The surface covered by this nanobody is made of two helical stretches, several strands and the loops beside them, with aliphatic and aromatic side chains set among polar and acidic ones. It belongs to the transcription regulator TrmB C-terminal domain-containing protein from Halomicrobium.

Target sequence: MTVDTEVFERDAILDRVRELADSAVSEVALSVPHTVLPELDATLSAAVDRGLLVLVLVWDPPHDERSKHELPSLAGRSTVARRSQDIAPVFCCVDNERGLIGNGSSITDDGSDDVATTFDFQEVAHGLYRDFVTNFWMFASEIHARAVPELPVAYDGIRHAVTNVALCLRDEVAIRCRATGRDPETGAKRTVDGRVLNVHQRMVYPASSSLPIENSILVEDDGRQWIGGPHAVLEDVAAERLSLRRA

Starting nanobody: QVQLQESGGGLVQAGDSLRLSCAASGRTISLYTMGWFRQAPGKEREFVAASGLQTYYADSVKGRFTISRNNAKNTVYLQMNSLKPEDTAVYYCVAGLLGFSSIPSPDSGSAYWGQGTQVTVSS

Predicted complex (target, then binder):
């Protein structure tokens, strides 16, 4: 597979961000200066309409005077959005497997040379997402979180399921979770289905884990069972599919 | 897996210039922070320069050394000017996955290292 590794010029970088987000099937994590949000409006709206997890970090570009209270609305354009007053990298990661990254001067109008690097393998995507969360997302202010999702909903990704669990628990909506996958120690097929008691996550306020990237759901199913993602080693189930419904 | 091969080391006199090259194979370096560390006899390996999302230099070489890369040739370079005897060391090329940090960790199990090339600066 041939993959362009460098993208030059502001408009080409934005085109690539739109292409990445349009190709996503489960998740989009985005870090951009607020000045480009109008140019991504249709793309982000479409991603939300497809039912994806859409995380948006919005930051202030270099030399930008403090904007008043006016940002484009992120309702309908994100699942969760946060704002940072510190410059952050330009970043787009889709489905935890491919994306684009540039330094904080990329795609700004300050006269810098615009360049970003594309990536297309999970090891890089995983590391960059971890750095995005630990260095920027967790210190940024939540400016939008979607309303409690319409249930039932099924997920292939633990991150999306955990985010929606957290939104439900925050609003005191009682939910049940069914997870199918494997026992982390034995590899045997495993299913749990129970009332959700708690969640580990740092996607939405308030955070419920001291670890930056921990994502797990606690259910009551003939005892307490922790559900983790497909590569879980500490949880009781390494889930490959999850669904949420009202209790 | 990335494999790294350094070249360009040698014996030079103080004040001379030398250019090190590091050819990478296995994967493109555009997805990696590339860098140079050096180790003098009896000392620990120390950071020299890195090229990733940003470029960084150790204070001891800033202004004298320049790191550059050619992604099309899958090669990173270290131009060393105004060499001093204290620059004598084995120079190692290193590759770490792209990240927001500017320097590959020498203690990380995910960093790839070359075999090193000797630079000796005589007075």
């Amino acid at each position: 597979m041939t993959v362009d590794t460098e993208v030059f010029e502001r408009d080409a970088i934005l085109d690539r961000v739109r292409e990445l987000a349009d190709s996503a099937v489960s998740e989009v994590a985005l870090s951009v200066p607020h000045t480009v949000l109008p140019e991504l409006d249709a793309t982000l709206s479409a991603a939300v309409d497809r039912g994806l997890l859409v995380l948006v970090l919005v930051w202030d570009p270099p030399h930008d005077e403090r904007s008043k209270h006016e940002l484009p609305s992120l309702a309908g354009r994100s699942t969760v959005a946060r704002r940072s007053q510190d410059i952050a990298p330009v970043f787009c990661c889709v489905d935890n497997e491919r994306g684009l990254i540039g330094n904080g001067s990329s795609i700004t109008d300050d006269g810098s040379d615009d360049v970003a690097t594309t990536f297309d393998f999970q090891e890089v995507a995983h590391g960059l997402y971890r750095d995005f969360v630990t260095n920027f997302w967790m210190f940024a202010s939540e400016i939008h979180a979607r309303a409690v999702p319409e249930l039932p909903v099924a997920y292939d990704g633990i991150r999306h399921a955990v985010t929606n669990v957290a939104l439900c628990l925050r609003d005191e909506v009682a939910i049940r979770c069914r997870a199918t996958g494997r026992d982390p120690e034995t590899g045997a097929k495993r299913t749990v289905d129970g009332r959700v008691l708690n969640v580990h996550q740092r996607m939405v306020y308030p955070a419920s884990s001291s670890l930056p990237i921990e994502n797990s759901i606690l259910v009551e199913d003939d005892g307490r069972q922790w559900i983790g993602g497909p590569h879980a080693v500490l949880e009781d189930v390494a889930a490959e599919r999850l669904s949420l419904r009202r209790a | 897996q990335v494999q790294l091969q350094e070249s360009g080391g040698g014996l030079v006199q103080a004040g001379d210039s030398l250019r090190l090259s590091c050819a990478a194979s296995g994967r493109t370096i555009s997805l990696y922070t590339m860098g140079w560390f050096r180790q003098a006899p009896g000392k620990e390996r120390e950071f020299v320069a890195a090229s990733g999302l940003q470029t960084y230099y150790a204070d001891s070489v800033k202004g004298r050394f320049t790191i550059s890369r050619n992604n099309a040739k899958n090669t990173v370079y270290l131009q060393m000017n105004s060499l001093k005897p204290e620059d004598t060391a084995v120079y190692y090329c290193v590759a770490g996955l792209l990240g927001f940090s500017s320097i590959p960790s020498p203690d990380s199990g995910s960093a790839y290292w070359g075999q090193g090339t000797q630079v000796t600066v005589s007075s």

All structures and changes in binding described here were computed, not measured. Residues are numbered sequentially along each chain, without an antibody numbering scheme. The starting design, which was the initial running best, could not be placed reliably on the target.

Leu98Phe, in the binder's CDR3, came out behind in the prediction. It exchanged a branched side chain for a larger aromatic ring, but neither version had a dependable binding mode, so no contact explains the result.

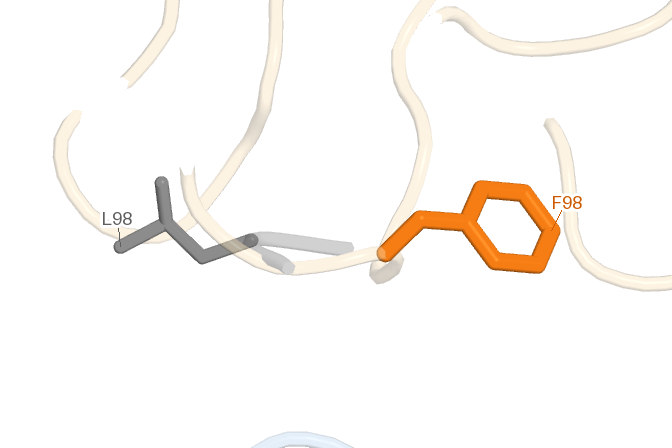
Leu98Phe, with the old binder laid onto the new pose, shows the old side chain in gray and the new in orange, while no target residue (blue in the close-ups) is near enough to be drawn. Each close-up shows one of several predicted models, with close polar atoms joined by dashes; the text follows the consensus of the predictions, so the two can differ.

Phe100Ile, also in CDR3, reduced predicted binding. The position stayed hydrophobic while becoming shorter and branched near the backbone, and the nanobody's placement remained uncertain.

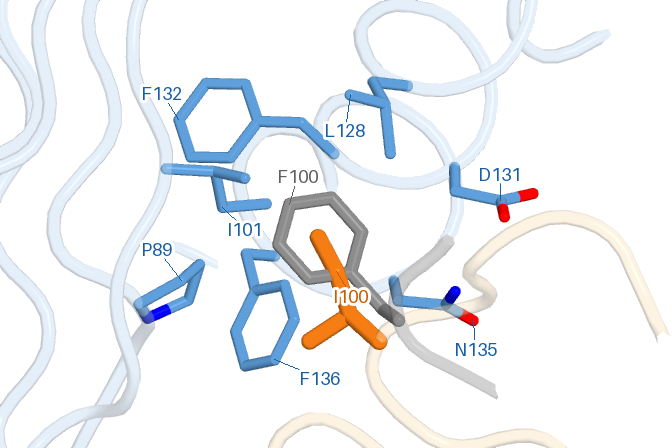
Phe100Ile is shown with target residues including Pro89, Leu128, Phe132 and Phe136.

With Leu97Asn, predicted binding was weaker. A polar amide in this CDR3 position may have removed useful hydrophobic surface, though there was no trustworthy complex in which to check.

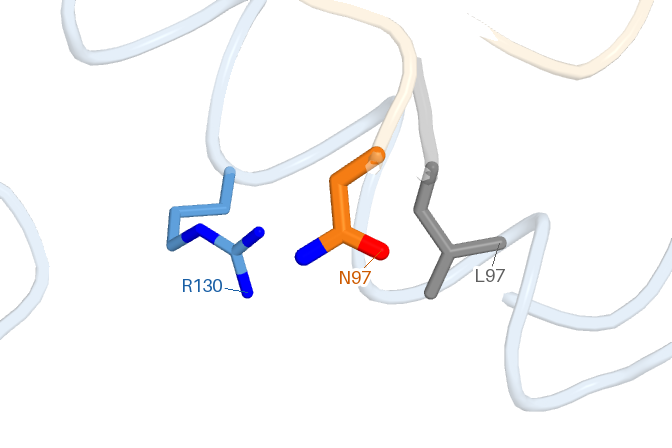
Leu97Asn is shown with target Arg130, the old binder laid onto the new pose.

Leu31Val/Gly99Leu came out behind in the prediction. It shortened a CDR1 side chain and put bulk in place of a flexible CDR3 glycine. The binding mode stayed unresolved, and neither substitution can be blamed individually.

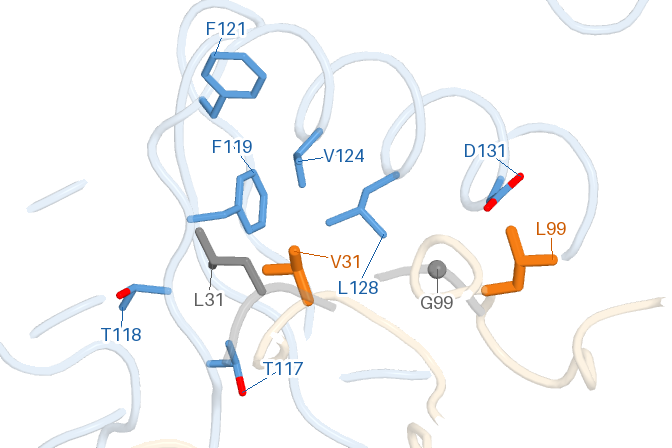
Leu31Val/Gly99Leu is shown with target residues including Phe119, Phe121, Val124 and Asp131.

Leu31Trp gave weaker predicted binding than the start. Both a smaller and a much larger residue had now appeared at this CDR1 position in losing variants, without reliable contacts to say why.

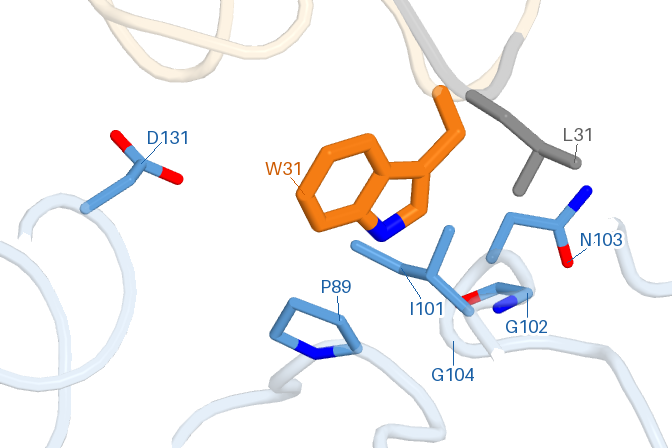
Leu31Trp is shown with target residues including Pro89, Ile101 and Asn103, the old binder laid onto the new pose.

Predicted binding was reduced by Leu53Gly in CDR2. Glycine removes the side chain and loosens the backbone, either of which might have mattered, but this variant also lacked a settled position on the target.

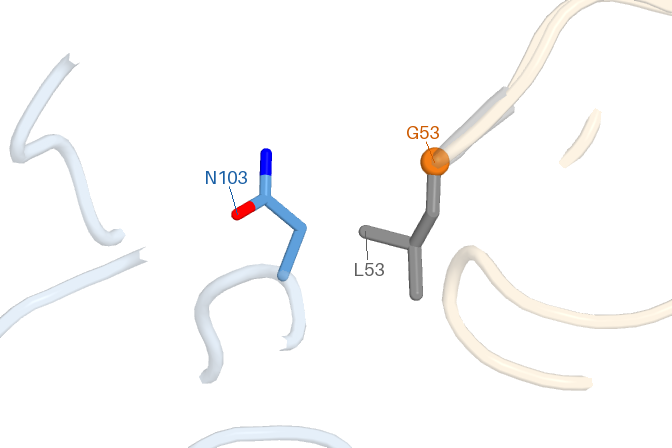
Leu53Gly is shown with target Asn103, the old binder laid onto the new pose.

Ser30Phe/Leu97Ile came out behind the start in the prediction. The pair added an aromatic ring to CDR1 and shifted a branch point in CDR3. With the placement still in doubt, the loss had no structural explanation.

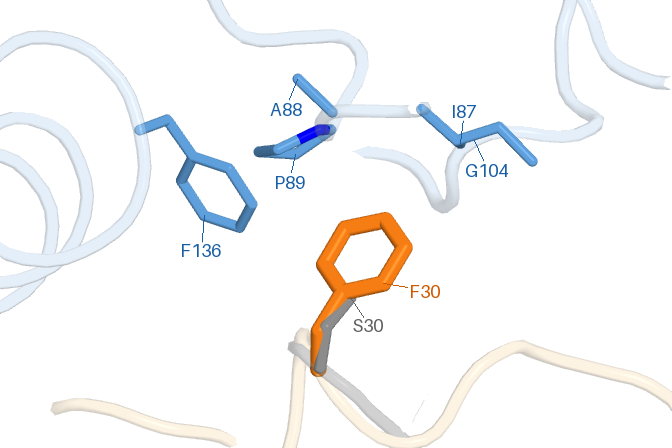
Ser30Phe is shown with target residues including Ile87, Pro89 and Phe136, the old binder laid onto the new pose.

Gln54Tyr, in CDR2, improved predicted binding. Where the glutamine design had no definable interface, this variant settled onto the target with its tyrosine against target Asn103. A flat, rigid ring can lie along an amide side chain, which may have helped fix the orientation. Tyr54 was carried forward in the new running best.

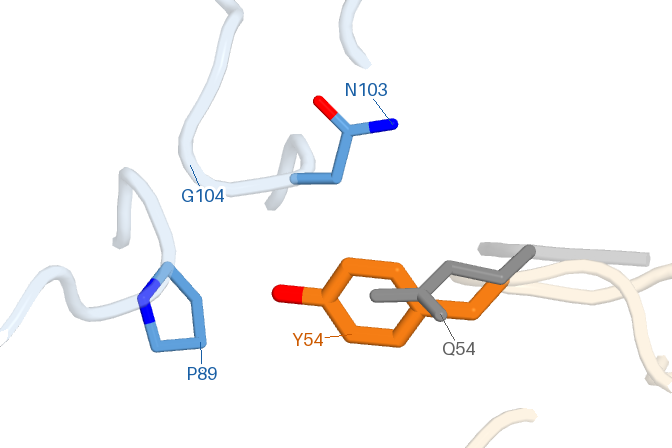
Gln54Tyr is shown with target Pro89, Asn103 and Gly104.

Phe100Met made predicted binding much stronger. Both residues sat among the target's Pro89, Phe91, Ile101, Leu128, Asp131, Phe132 and Phe136, and both made a backbone hydrogen bond to Asp131. Elsewhere, binder Ser101 gained a hydrogen bond to target Asn135, while binder Leu97 lost contact with target Val124. Since position 100 kept the same partners, the likely difference was fit: an unbranched, flexible methionine can follow a hydrophobic pocket more closely than a rigid ring or a branched isoleucine. Met100 joined the running best.

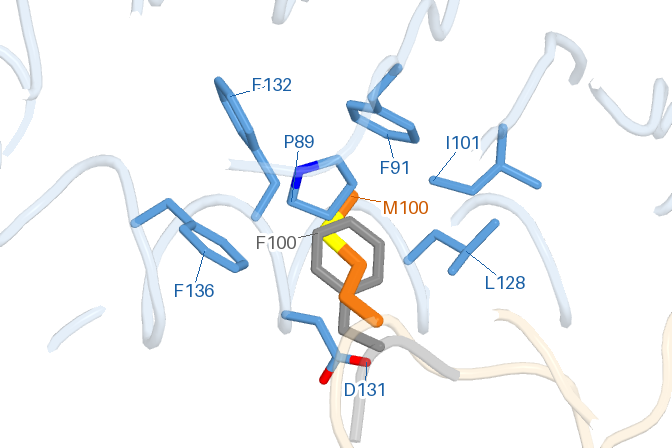
Phe100Met is shown with target Pro89, Phe91, Ile101, Leu128, Asp131, Phe132 and Phe136.

Ser30Ile/Gly99Ser came out ahead in the prediction. In CDR1, Ser30 had touched only target Thr5, whereas isoleucine spread across the strand residues Asp4, Thr5, Glu6 and Thr117, whose carbon atoms offer some packing surface despite their polar tips. In CDR3, Gly99 had only grazed target Leu128 and Asp131, whereas serine hydrogen-bonded to Asp131, a natural partner for a hydroxyl. Binder Leu31 also gained contact with target Asp4, and framework Asn71 lost its hydrogen bond to target Glu6. Either substitution could have supplied the gain, and both were kept.

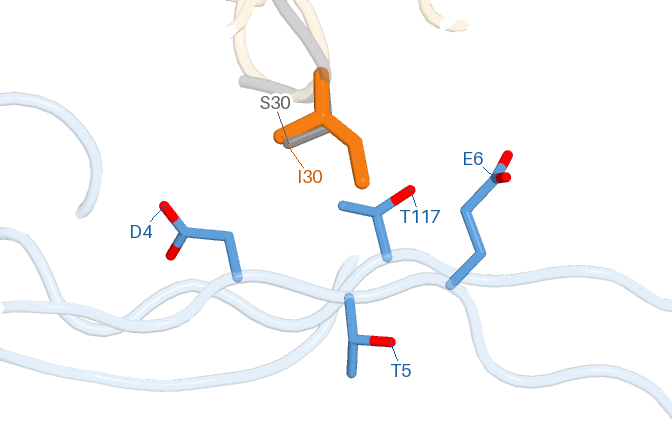
Ser30Ile is shown with target Asp4, Thr5, Glu6 and Thr117.

Tyr54Leu left predicted binding much weaker. In the running best, the tyrosine rested on target Asn103 and hydrogen-bonded to the backbone of Gly104, but leucine held no lasting contact. The neighboring binder Leu53 also lost its packing against target Pro89 and Asn103. This suggests that tyrosine, with both a ring and a hydroxyl, braced CDR2 in a way that neither leucine nor the original glutamine could.

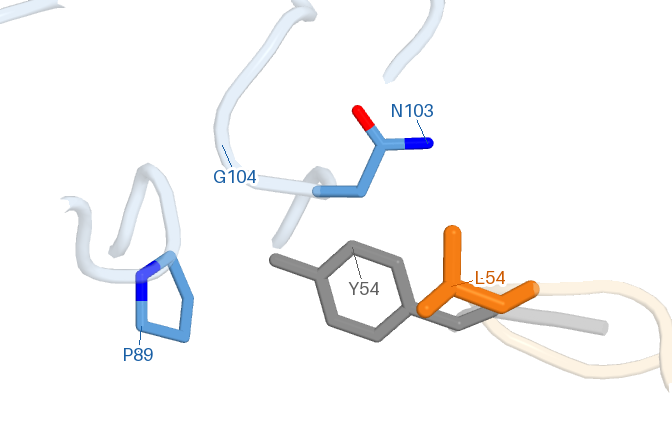
Tyr54Leu is shown with target Pro89, Asn103 and Gly104.

Leu53Glu came out far behind in the prediction. The leucine had lain against target Pro89, Ile101, Gly102 and Asn103, with a backbone hydrogen bond to Asn103. With glutamate, the nanobody could no longer be placed reliably at all. Burying a charge on this largely nonpolar patch would be costly, and the earlier loss with glycine also fits a need for hydrophobic bulk here.

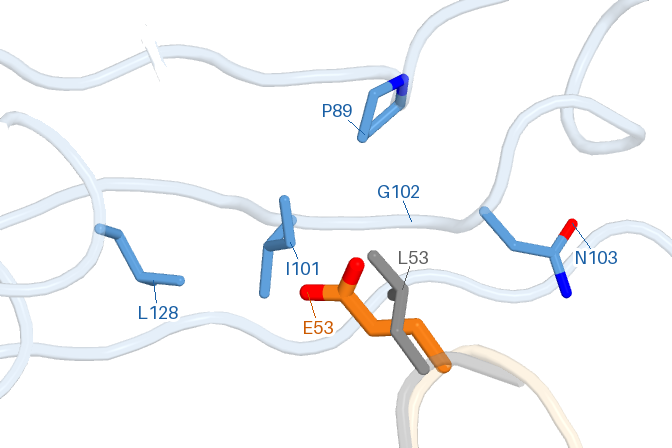
Leu53Glu, laid onto the earlier design's pose, is shown with target Pro89, Ile101, Gly102, Asn103 and Leu128.

With Gly96Glu/Ser101Val, both in CDR3, predicted binding was improved. Position 96 had no persistent target contact as either glycine or glutamate. Ser101 by this stage only brushed target Asp131 and Asn135, while valine packed against Asn135 and Phe136, extending the hydrophobic contact beside binder Met100. The hydrogen bond from framework Asn71 to target Glu6 also returned. The contacts point toward valine, but it was not tested alone, and Glu96 could have acted through the loop's shape. Both passed into the running best.

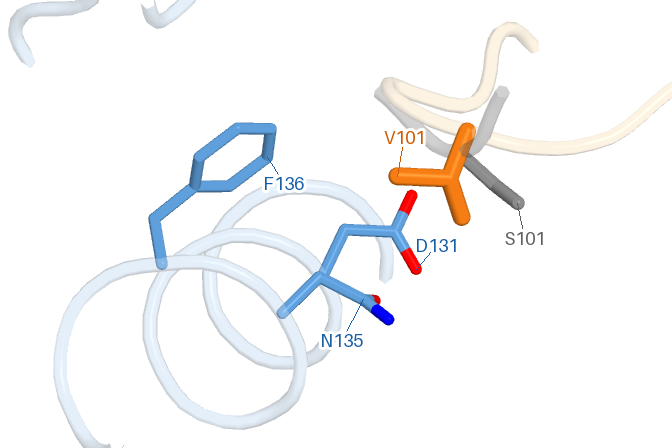
Ser101Val is shown with target Asp131, Asn135 and Phe136.

Met100Phe, restoring the original residue, reduced predicted binding. Phenylalanine kept the same pocket partners and the backbone hydrogen bond to target Asp131. However, binder Leu31 lost contact with target Phe121, and binder Val101 with target Phe136. The bulkier ring probably seated the nanobody less well, in agreement with the earlier comparison of these two residues. Met100 stayed.

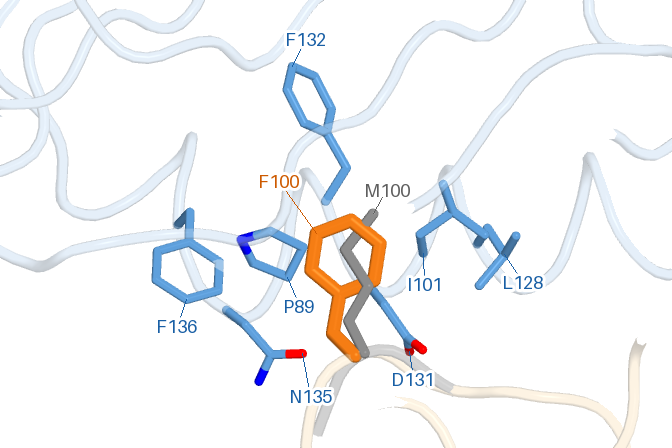
Met100Phe is shown with target residues including Pro89, Leu128, Phe132 and Phe136.

The best design overall carried Ser30Ile/Gln54Tyr/Gly96Glu/Gly99Ser/Phe100Met/Ser101Val. It came out far ahead of the start in the prediction, with a well-defined modelled interface.

Its sequence: QVQLQESGGGLVQAGDSLRLSCAASGRTIILYTMGWFRQAPGKEREFVAASGLYTYYADSVKGRFTISRNNAKNTVYLQMNSLKPEDTAVYYCVAELLSMVSIPSPDSGSAYWGQGTQVTVSS

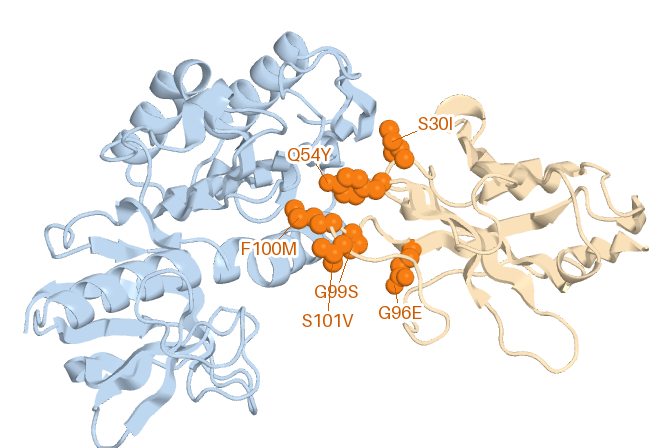
The whole final complex is shown with the target in pale blue, the binder in pale orange and the side chains that differ from the start as orange spheres.

For this target, the predictions favor a flexible hydrophobic side chain, methionine among those tried, at binder position 100, in the pocket lined by target Pro89, Phe91, Ile101, Leu128, Phe132 and Phe136. In CDR2 they favor leucine at 53, against target Pro89 and Ile101, and tyrosine at 54, reaching target Asn103 and the Gly104 backbone.

Three further preferences rest on paired substitutions and are less certain: a small hydroxyl at binder 99 for target Asp131, a branched hydrophobe at 101 for target Phe136, and another at 30 for the strand surface around target Thr5. Glu96 has no demonstrated role. Binder Leu31 and Leu97 cover target Phe121 and Val124 in the final model and seem worth keeping, although their replacements were tried only while the binding mode was uncertain. The predictions argue most strongly against a negative charge at binder 53, a plain aliphatic residue at 54 and a rigid phenyl ring at 100.